Ranking variants of a minibinder against a Pseudomonas DUF4926 protein

The target is a DUF4926 domain-containing protein from Pseudomonas.

Target sequence: MNIFRENDVIRLREEVEASIITGDEIFVPKGTIGTIVLVHGNPDQPSAYEIEFFIPGQNDFALATVDVTCVSKV

Starting binder sequence: SLEELLRLYEEGELDAREILDGVKEELKKMGFSEEQLREFLRILRRRLMKVYVKAAEEGEPVDNKEMRRVVEEVIKEVKAQ

The two are predicted to dock like this:
């Protein structure tokens, strides 16, 4: 299992729900690329990541907090 | 030096984490404030993500020359602020 840090670029392993700036929820599909904006828990053993995605069709960014098992390296 | 980091990045010798960390340290030496460094990382992260997204959509590896140019552009923009 890879341990990621803030600003790392990652790929989603599964679909997640994320929030856009308006507060609406959207689904971000498996395989979507994002970047880590915050690491929750111990940096050596994170519990979760807060991830920002760029949504090309909406020209907007979405934010989600995901389980550490939901991400992979690009 | 900044030039050396950018050259290594273009040559594929550095990954995304290494270029982010390296440029941050060089900008710190140049006197950038913590706020400027945070803004630099925020902007660069988003633009690098867009390059990765484009490459993935095309089924291509990322273009290291484009990645370098993006880094240079963000440095210039943050300096102008």
């Amino acid at each position: 299992m890879n341990i990621f840090r803030e600003n790392d670029v990652i790929r989603l392993r599964e679909e997640v729900e994320a929030s856009i700036i308006t507060g609406d929820e959207i689904f971000v599909p498996k395989g979507t690329i994002g970047t880590i904006v915050l690491v929750h828990g111990n940096p050596d053993q994170p519990s979760a990541y807060e991830i920002e995605f760029f949504i090309p069709g909406q020209n907007d960014f979405a934010l989600a907090t995901v389980d550490v098992t939901c991400v992979s390296k690009v | 030096s900044l030039e050396e980091l950018l050259r290594l990045y273009e040559e594929g010798e550095l990954d995304a984490r290494e270029i982010l960390d390296g440029v941050k340290e060089e900008l710190k030496k140049m006197g950038f404030s913590e706020e400027q460094l945070r803004e630099f990382l925020r902007i660069l992260r988003r633009r690098l993500m867009k390059v990765y997204v484009k490459a993935a959509e095309e089924g291509e590896p990322v273009d290291n020359k484009e990645m370098r140019r993006v880094v240079e552009e963000v440095i210039k923009e943050v300096k102008a602020q």

Nothing here is measured experimentally; all structures and binding effects are computational predictions.

The first variant carries the binder mutations L20M and F32L. Our calculations indicate that together they strongly favor complex formation. In the second helix, M20 rests against target N7 just as leucine did, while loop position 32 has no lasting contact with the target in either form. Binder R17 gains packing against target D8, but the contacts do not explain so large an effect or show which mutation is responsible. Both are carried forward.

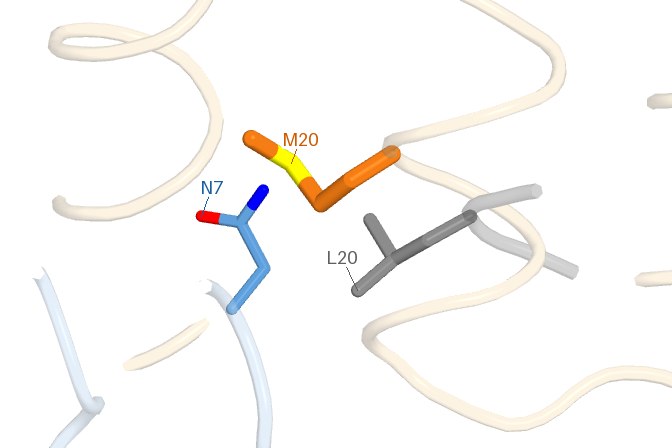
L20M beside target N7, with the old side chain in gray, the new one in orange and the target in blue. Throughout, dashed lines are the polar contacts of just the one model drawn; the text goes by what most predictions agree on, which may be fewer bonds.

Binding is next evaluated for R17Y, which is predicted to hurt it badly. In the best design so far, this second-helix arginine lies against target R5, N7 and D8 and forms a salt bridge with D8. With tyrosine, the binder cannot be placed reliably. A rigid aromatic ring may fit this polar patch poorly, though there are no new contacts to confirm that.

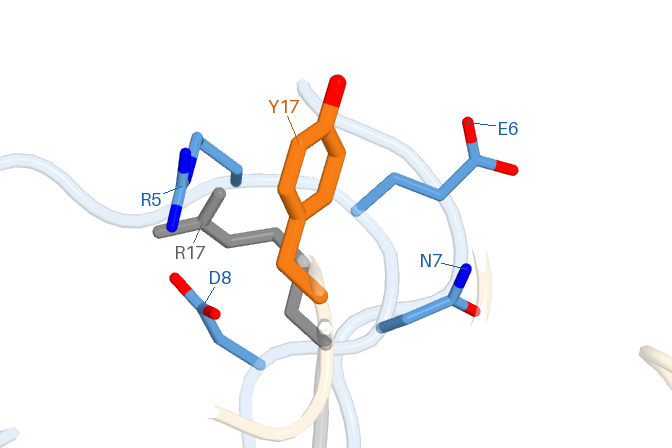
R17Y with target R5, E6, N7 and D8.

Now consider M20T with A56V. The predicted call is reduced binding. T20 still touches target N7, V56 in the third helix turns a glancing contact with target I33 into a fuller one, and binder D21 gains a hydrogen bond to N7. Added contacts evidently need not make a better design. Both new side chains branch at the beta carbon, which helices tend to disfavor, so either could be at fault.

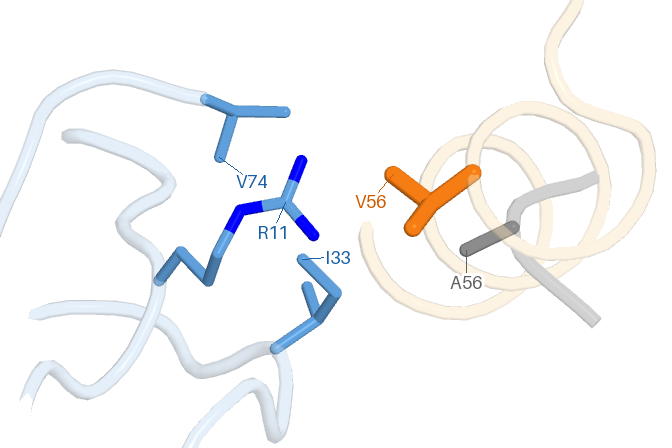
A56V with target R11, I33 and V74.

For R17H with R46K, our calculations indicate that complex formation is strongly disfavored. Beforehand, binder R17 pairs with target D8, while R46 in the third helix pairs with target E52 and leans on target F61. The variant yields no dependable bound structure. Histidine brings a ring to position 17, and lysine keeps the charge at 46 without arginine's broad, flat tip, but their effects cannot be separated.

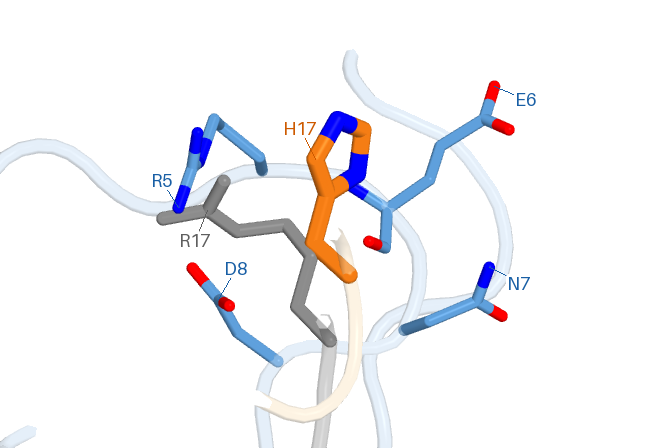
R17H with target R5, E6, N7 and D8.

Binding is evaluated for M49L, which is predicted to help it greatly. This third-helix methionine contacts target E52, F53, F54 and F61. Leucine keeps the aromatic neighbors and exchanges E52 for target I33 and G34. Nearby, binder V53 gains contact with target P56, and binder Y52 loses contact with I33. The compact, less flexible leucine probably fits this hydrophobic patch more snugly. M49L joins the best design so far.

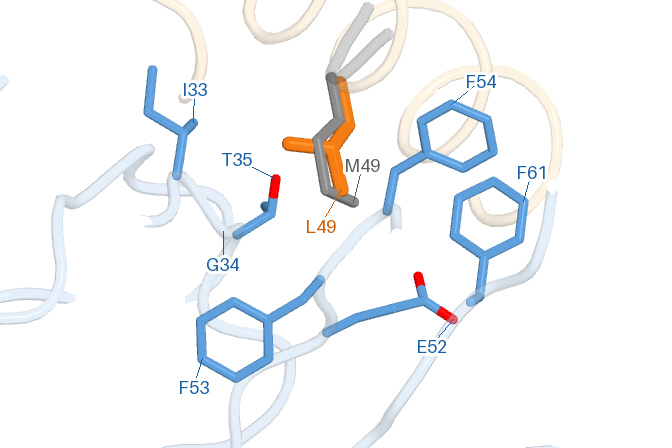
M49L among target I33, G34, T35, E52, F53, F54 and F61.

Next comes D15E, and the prediction is essentially no change in binding. Binder D15 sits in a loop near target D8, another negative charge. Glutamate has no persistent target contact, so that close approach disappears without apparent benefit. The repulsion may be weak to begin with, and the design keeps D15.

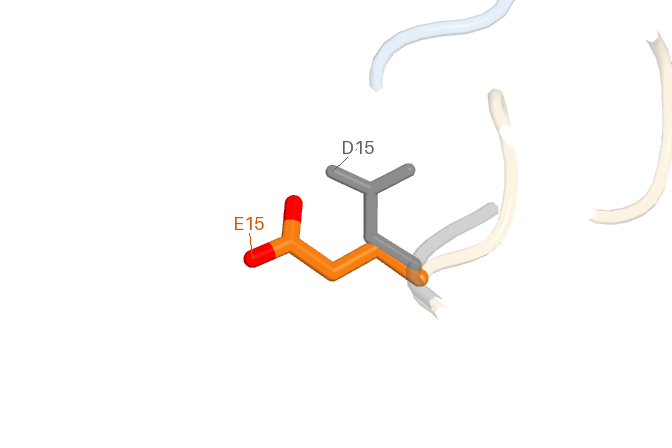
D15E, with no target residue near enough to draw.

Our calculations indicate that R45T strongly disfavors complex formation. From the third helix, arginine stretches across target T35 and V37 and forms a salt bridge with target E52. Threonine touches only target N7 and T35. Binder R17 also loses packing against target N7 and D8, and gains elsewhere, including a salt bridge from binder D21 to target R5, do not compensate. Position 45 seems to need arginine's reach, its charged tip, or both.

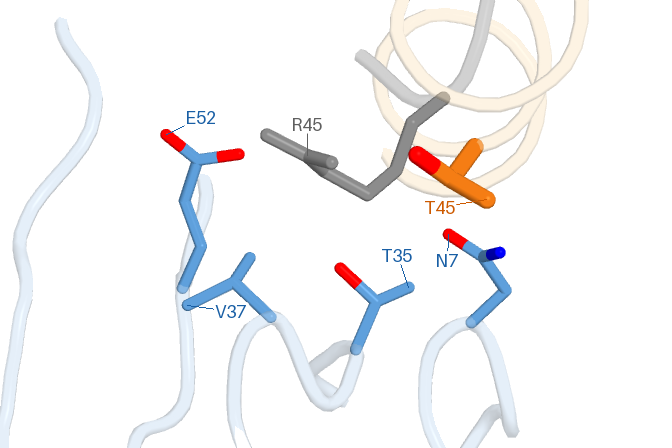
R45T with target N7, T35, V37 and E52.

When binding is evaluated for Y9I, the mutation is predicted to help. Binder position 9 lies in the first helix, and neither tyrosine nor isoleucine there consistently touches the target, so the contacts offer no explanation. An effect on how the binder's own helices fit together is one possibility. Y9I is carried forward alongside L20M, F32L and M49L.

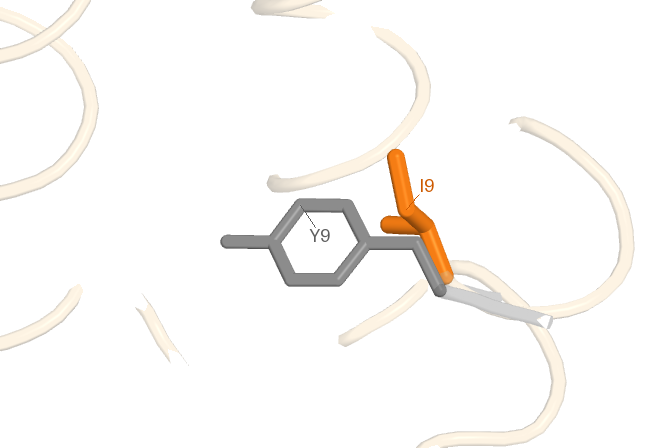
Y9I, with no target residue close enough to show.

Take A16L together with A56L. The predicted call is weaker binding. In the second helix, A16 touches target V9, and leucine extends to target N7 and T35 as well. L56 presses against target I33, which alanine only grazed. Meanwhile binder L49 gains T35 but loses target I33 and F61. Extra bulk at one or both sites may be nudging L49 out of its hydrophobic seat, so both alanines stay.

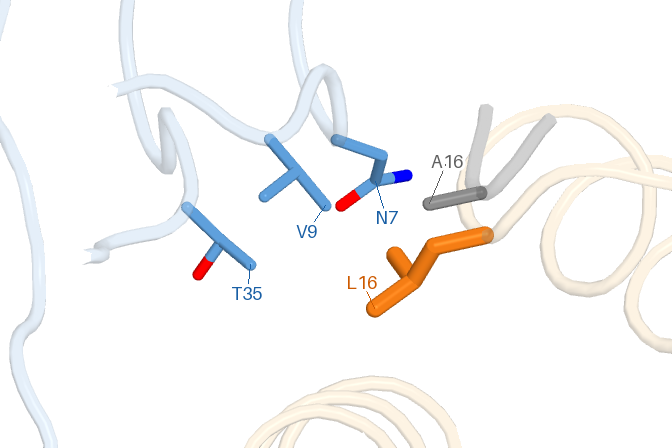
A16L with target N7, V9 and T35.

Our calculations indicate that R17D with R46F makes complex formation far less favorable. The two arginines form salt bridges with target D8 and E52, respectively, and no trustworthy arrangement of the complex emerges after the exchange. Aspartate would put a negative charge near D8, and phenylalanine cannot pair with E52. Either or both could account for the result.

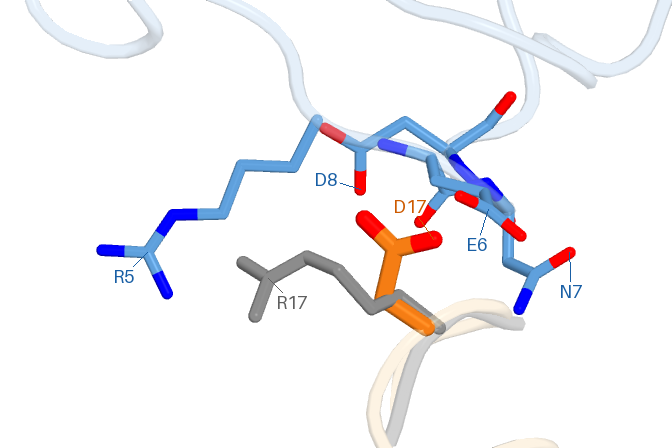
R17D, laid onto the earlier design's pose, with target R5, E6, N7 and D8.

Binding is evaluated for L49F, which hurts it in the prediction. Phenylalanine retains leucine's contacts with target I33, G34, F53 and F54 and adds target V9 and T35, but gives up target F61. Binder A16 also loses target V9, and binder E57 loses target P56. Hydrophobic character alone appears insufficient here, since the larger ring may shift the neighboring contacts. Leucine remains.

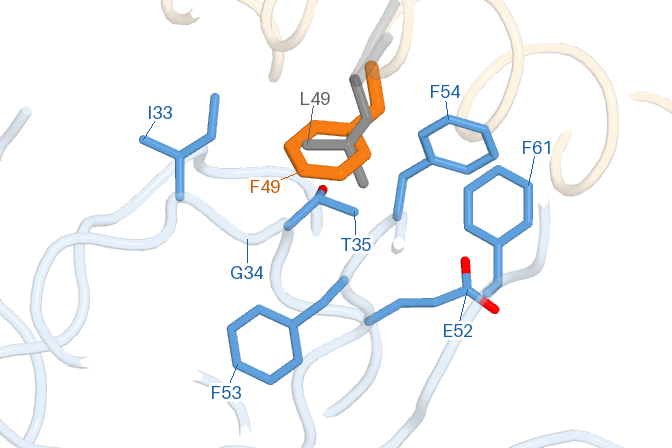
L49F among target I33, G34, T35, E52, F53, F54 and F61.

The next variant pairs R17E with M20L, and the prediction is reduced binding. E17 trades the salt bridge with target D8 for one with target R5, whose positive charge previously lay close to the binder's arginine. L20, the starting residue, touches target N7 as methionine does. The new charge pair looks reasonable, and the contacts do not reveal whether the glutamate or the return to leucine is costly.

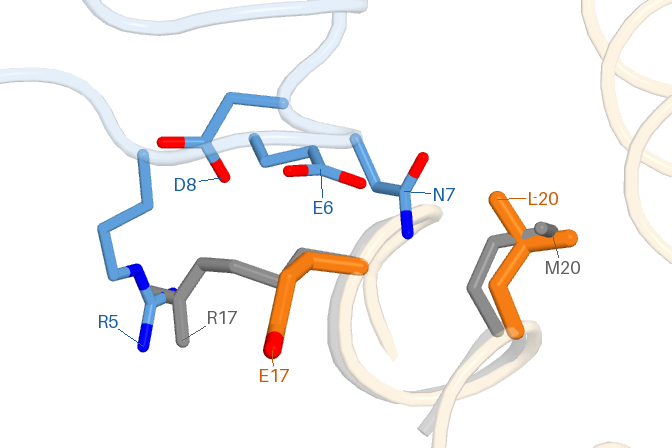
R17E and M20L with target R5, E6, N7 and D8.

Our calculations indicate that V53S is roughly neutral toward complex formation. This third-helix valine contacts target I33, F54 and P56. Serine keeps only F54, while binder A56 settles against I33. That adjustment may offset the loss, or valine's contacts may simply contribute little. The best design so far retains V53.

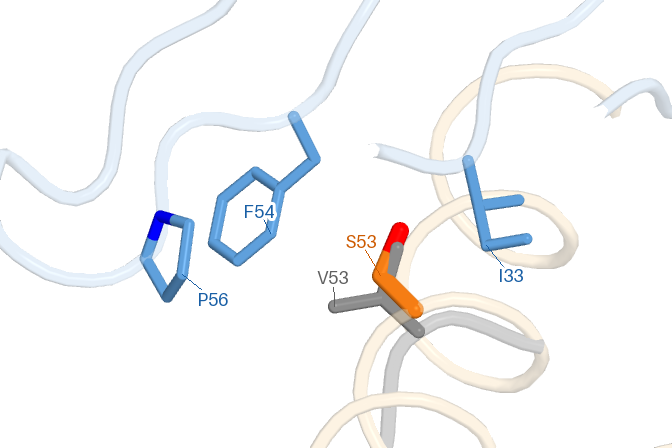
V53S with target I33, F54 and P56.

Binding is evaluated for R17A, which is predicted neither to help nor to hurt appreciably. Alanine loses the salt bridge with target D8 but also the like-charge encounter with target R5. It still touches target R5, N7 and D8, its backbone hydrogen-bonds to that of N7, and binder D21 gains a salt bridge with R5. The D8 pairing thus looks dispensable, suggesting that tyrosine's difficulty is shape more than lost charge. With no clear gain, R17 stays.

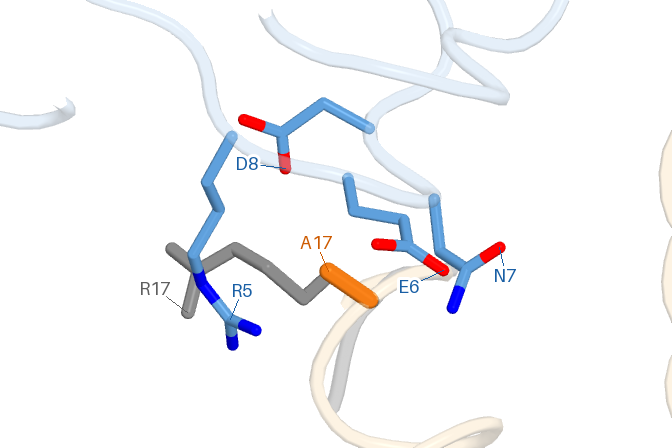
R17A with target R5, E6, N7 and D8.

Consider R17H combined with R45K. The predicted call is much weaker binding. H17 touches target R5 and hydrogen-bonds to the backbone of target E6, but loses target N7 and D8. In the best design so far, binder R45 now forms a salt bridge with E6, hydrogen-bonds to N7 and lies across target T35 and V37. Lysine keeps only N7 and T35. A new salt bridge from binder D15 to R5 does not rescue the variant. The result fits both a poorly tolerated ring at 17 and a preference for arginine at 45, without isolating either.

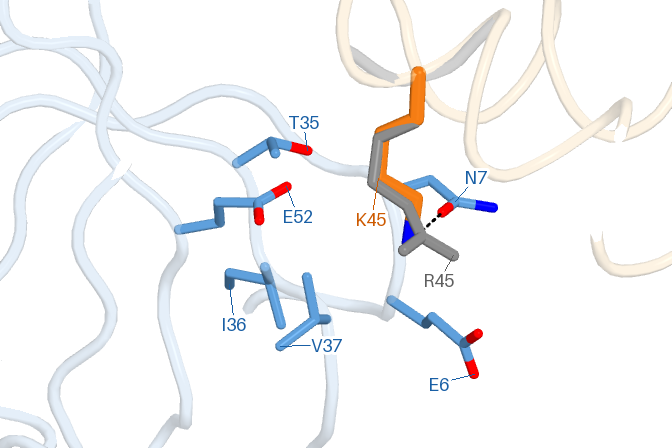
R45K with target E6, N7, T35, I36, V37 and E52.

Our calculations indicate that L49N disfavors complex formation. Asparagine hydrogen-bonds to target T35 and still touches target F61, but loses leucine's contacts with target I33, G34, F53 and F54. Binder E57 also parts from target P56. Although close to leucine in size, the polar amide is probably a poor partner for this largely nonpolar surface.

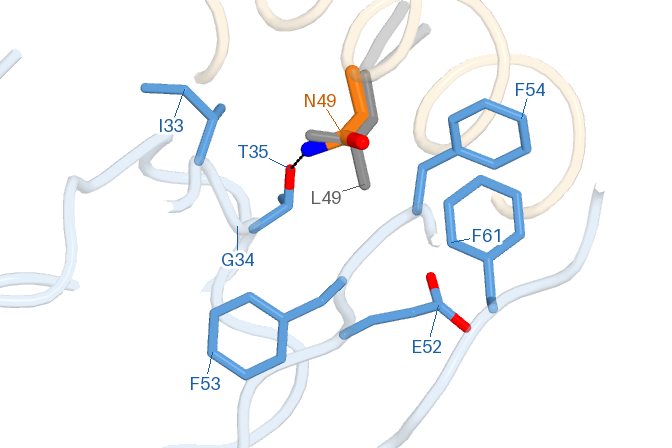
L49N among target I33, G34, T35, E52, F53, F54 and F61.

The best design overall carries Y9I, L20M, F32L and M49L. Its predicted binding ranks far above that of the start, and its interface is modelled with confidence.

Final binder sequence: SLEELLRLIEEGELDAREIMDGVKEELKKMGLSEEQLREFLRILRRRLLKVYVKAAEEGEPVDNKEMRRVVEEVIKEVKAQ

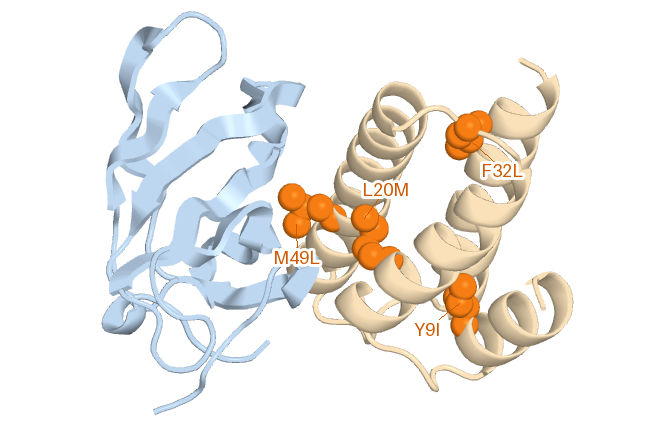
The whole final complex, with the target in pale blue, the binder in pale orange and side chains that differ from the start as orange spheres.

Against this target, the predictions favor an interface carried mainly by the binder's third helix. Position 49 calls for a medium-sized hydrophobic side chain facing target I33, G34, F53, F54 and F61, and leucine outranks methionine, phenylalanine and asparagine. Position 45 favors arginine, which spans target T35 and V37 and reaches an acidic partner, target E6 or E52 depending on the design. Binder R46, facing target E52 and F61, is also worth keeping, although it is only ever changed together with position 17.

In the second helix, the predictions accept either arginine or alanine at binder position 17. They favor keeping M20 against target N7 and alanines at 16 and 56, though that evidence comes from paired mutations. Binder positions 15 and 53 tolerate the replacements tried. Away from the interface, binder I9 is favored over tyrosine, and L32 is supported only in company with M20.

The changes to avoid, by these predictions, are a ring at binder position 17, a shorter side chain at 45, an aromatic or polar residue at 49, and added bulk at 16 and 56 together. The favored binder keeps L49 seated on the target's hydrophobic patch, with R45 reaching across the surface beside it.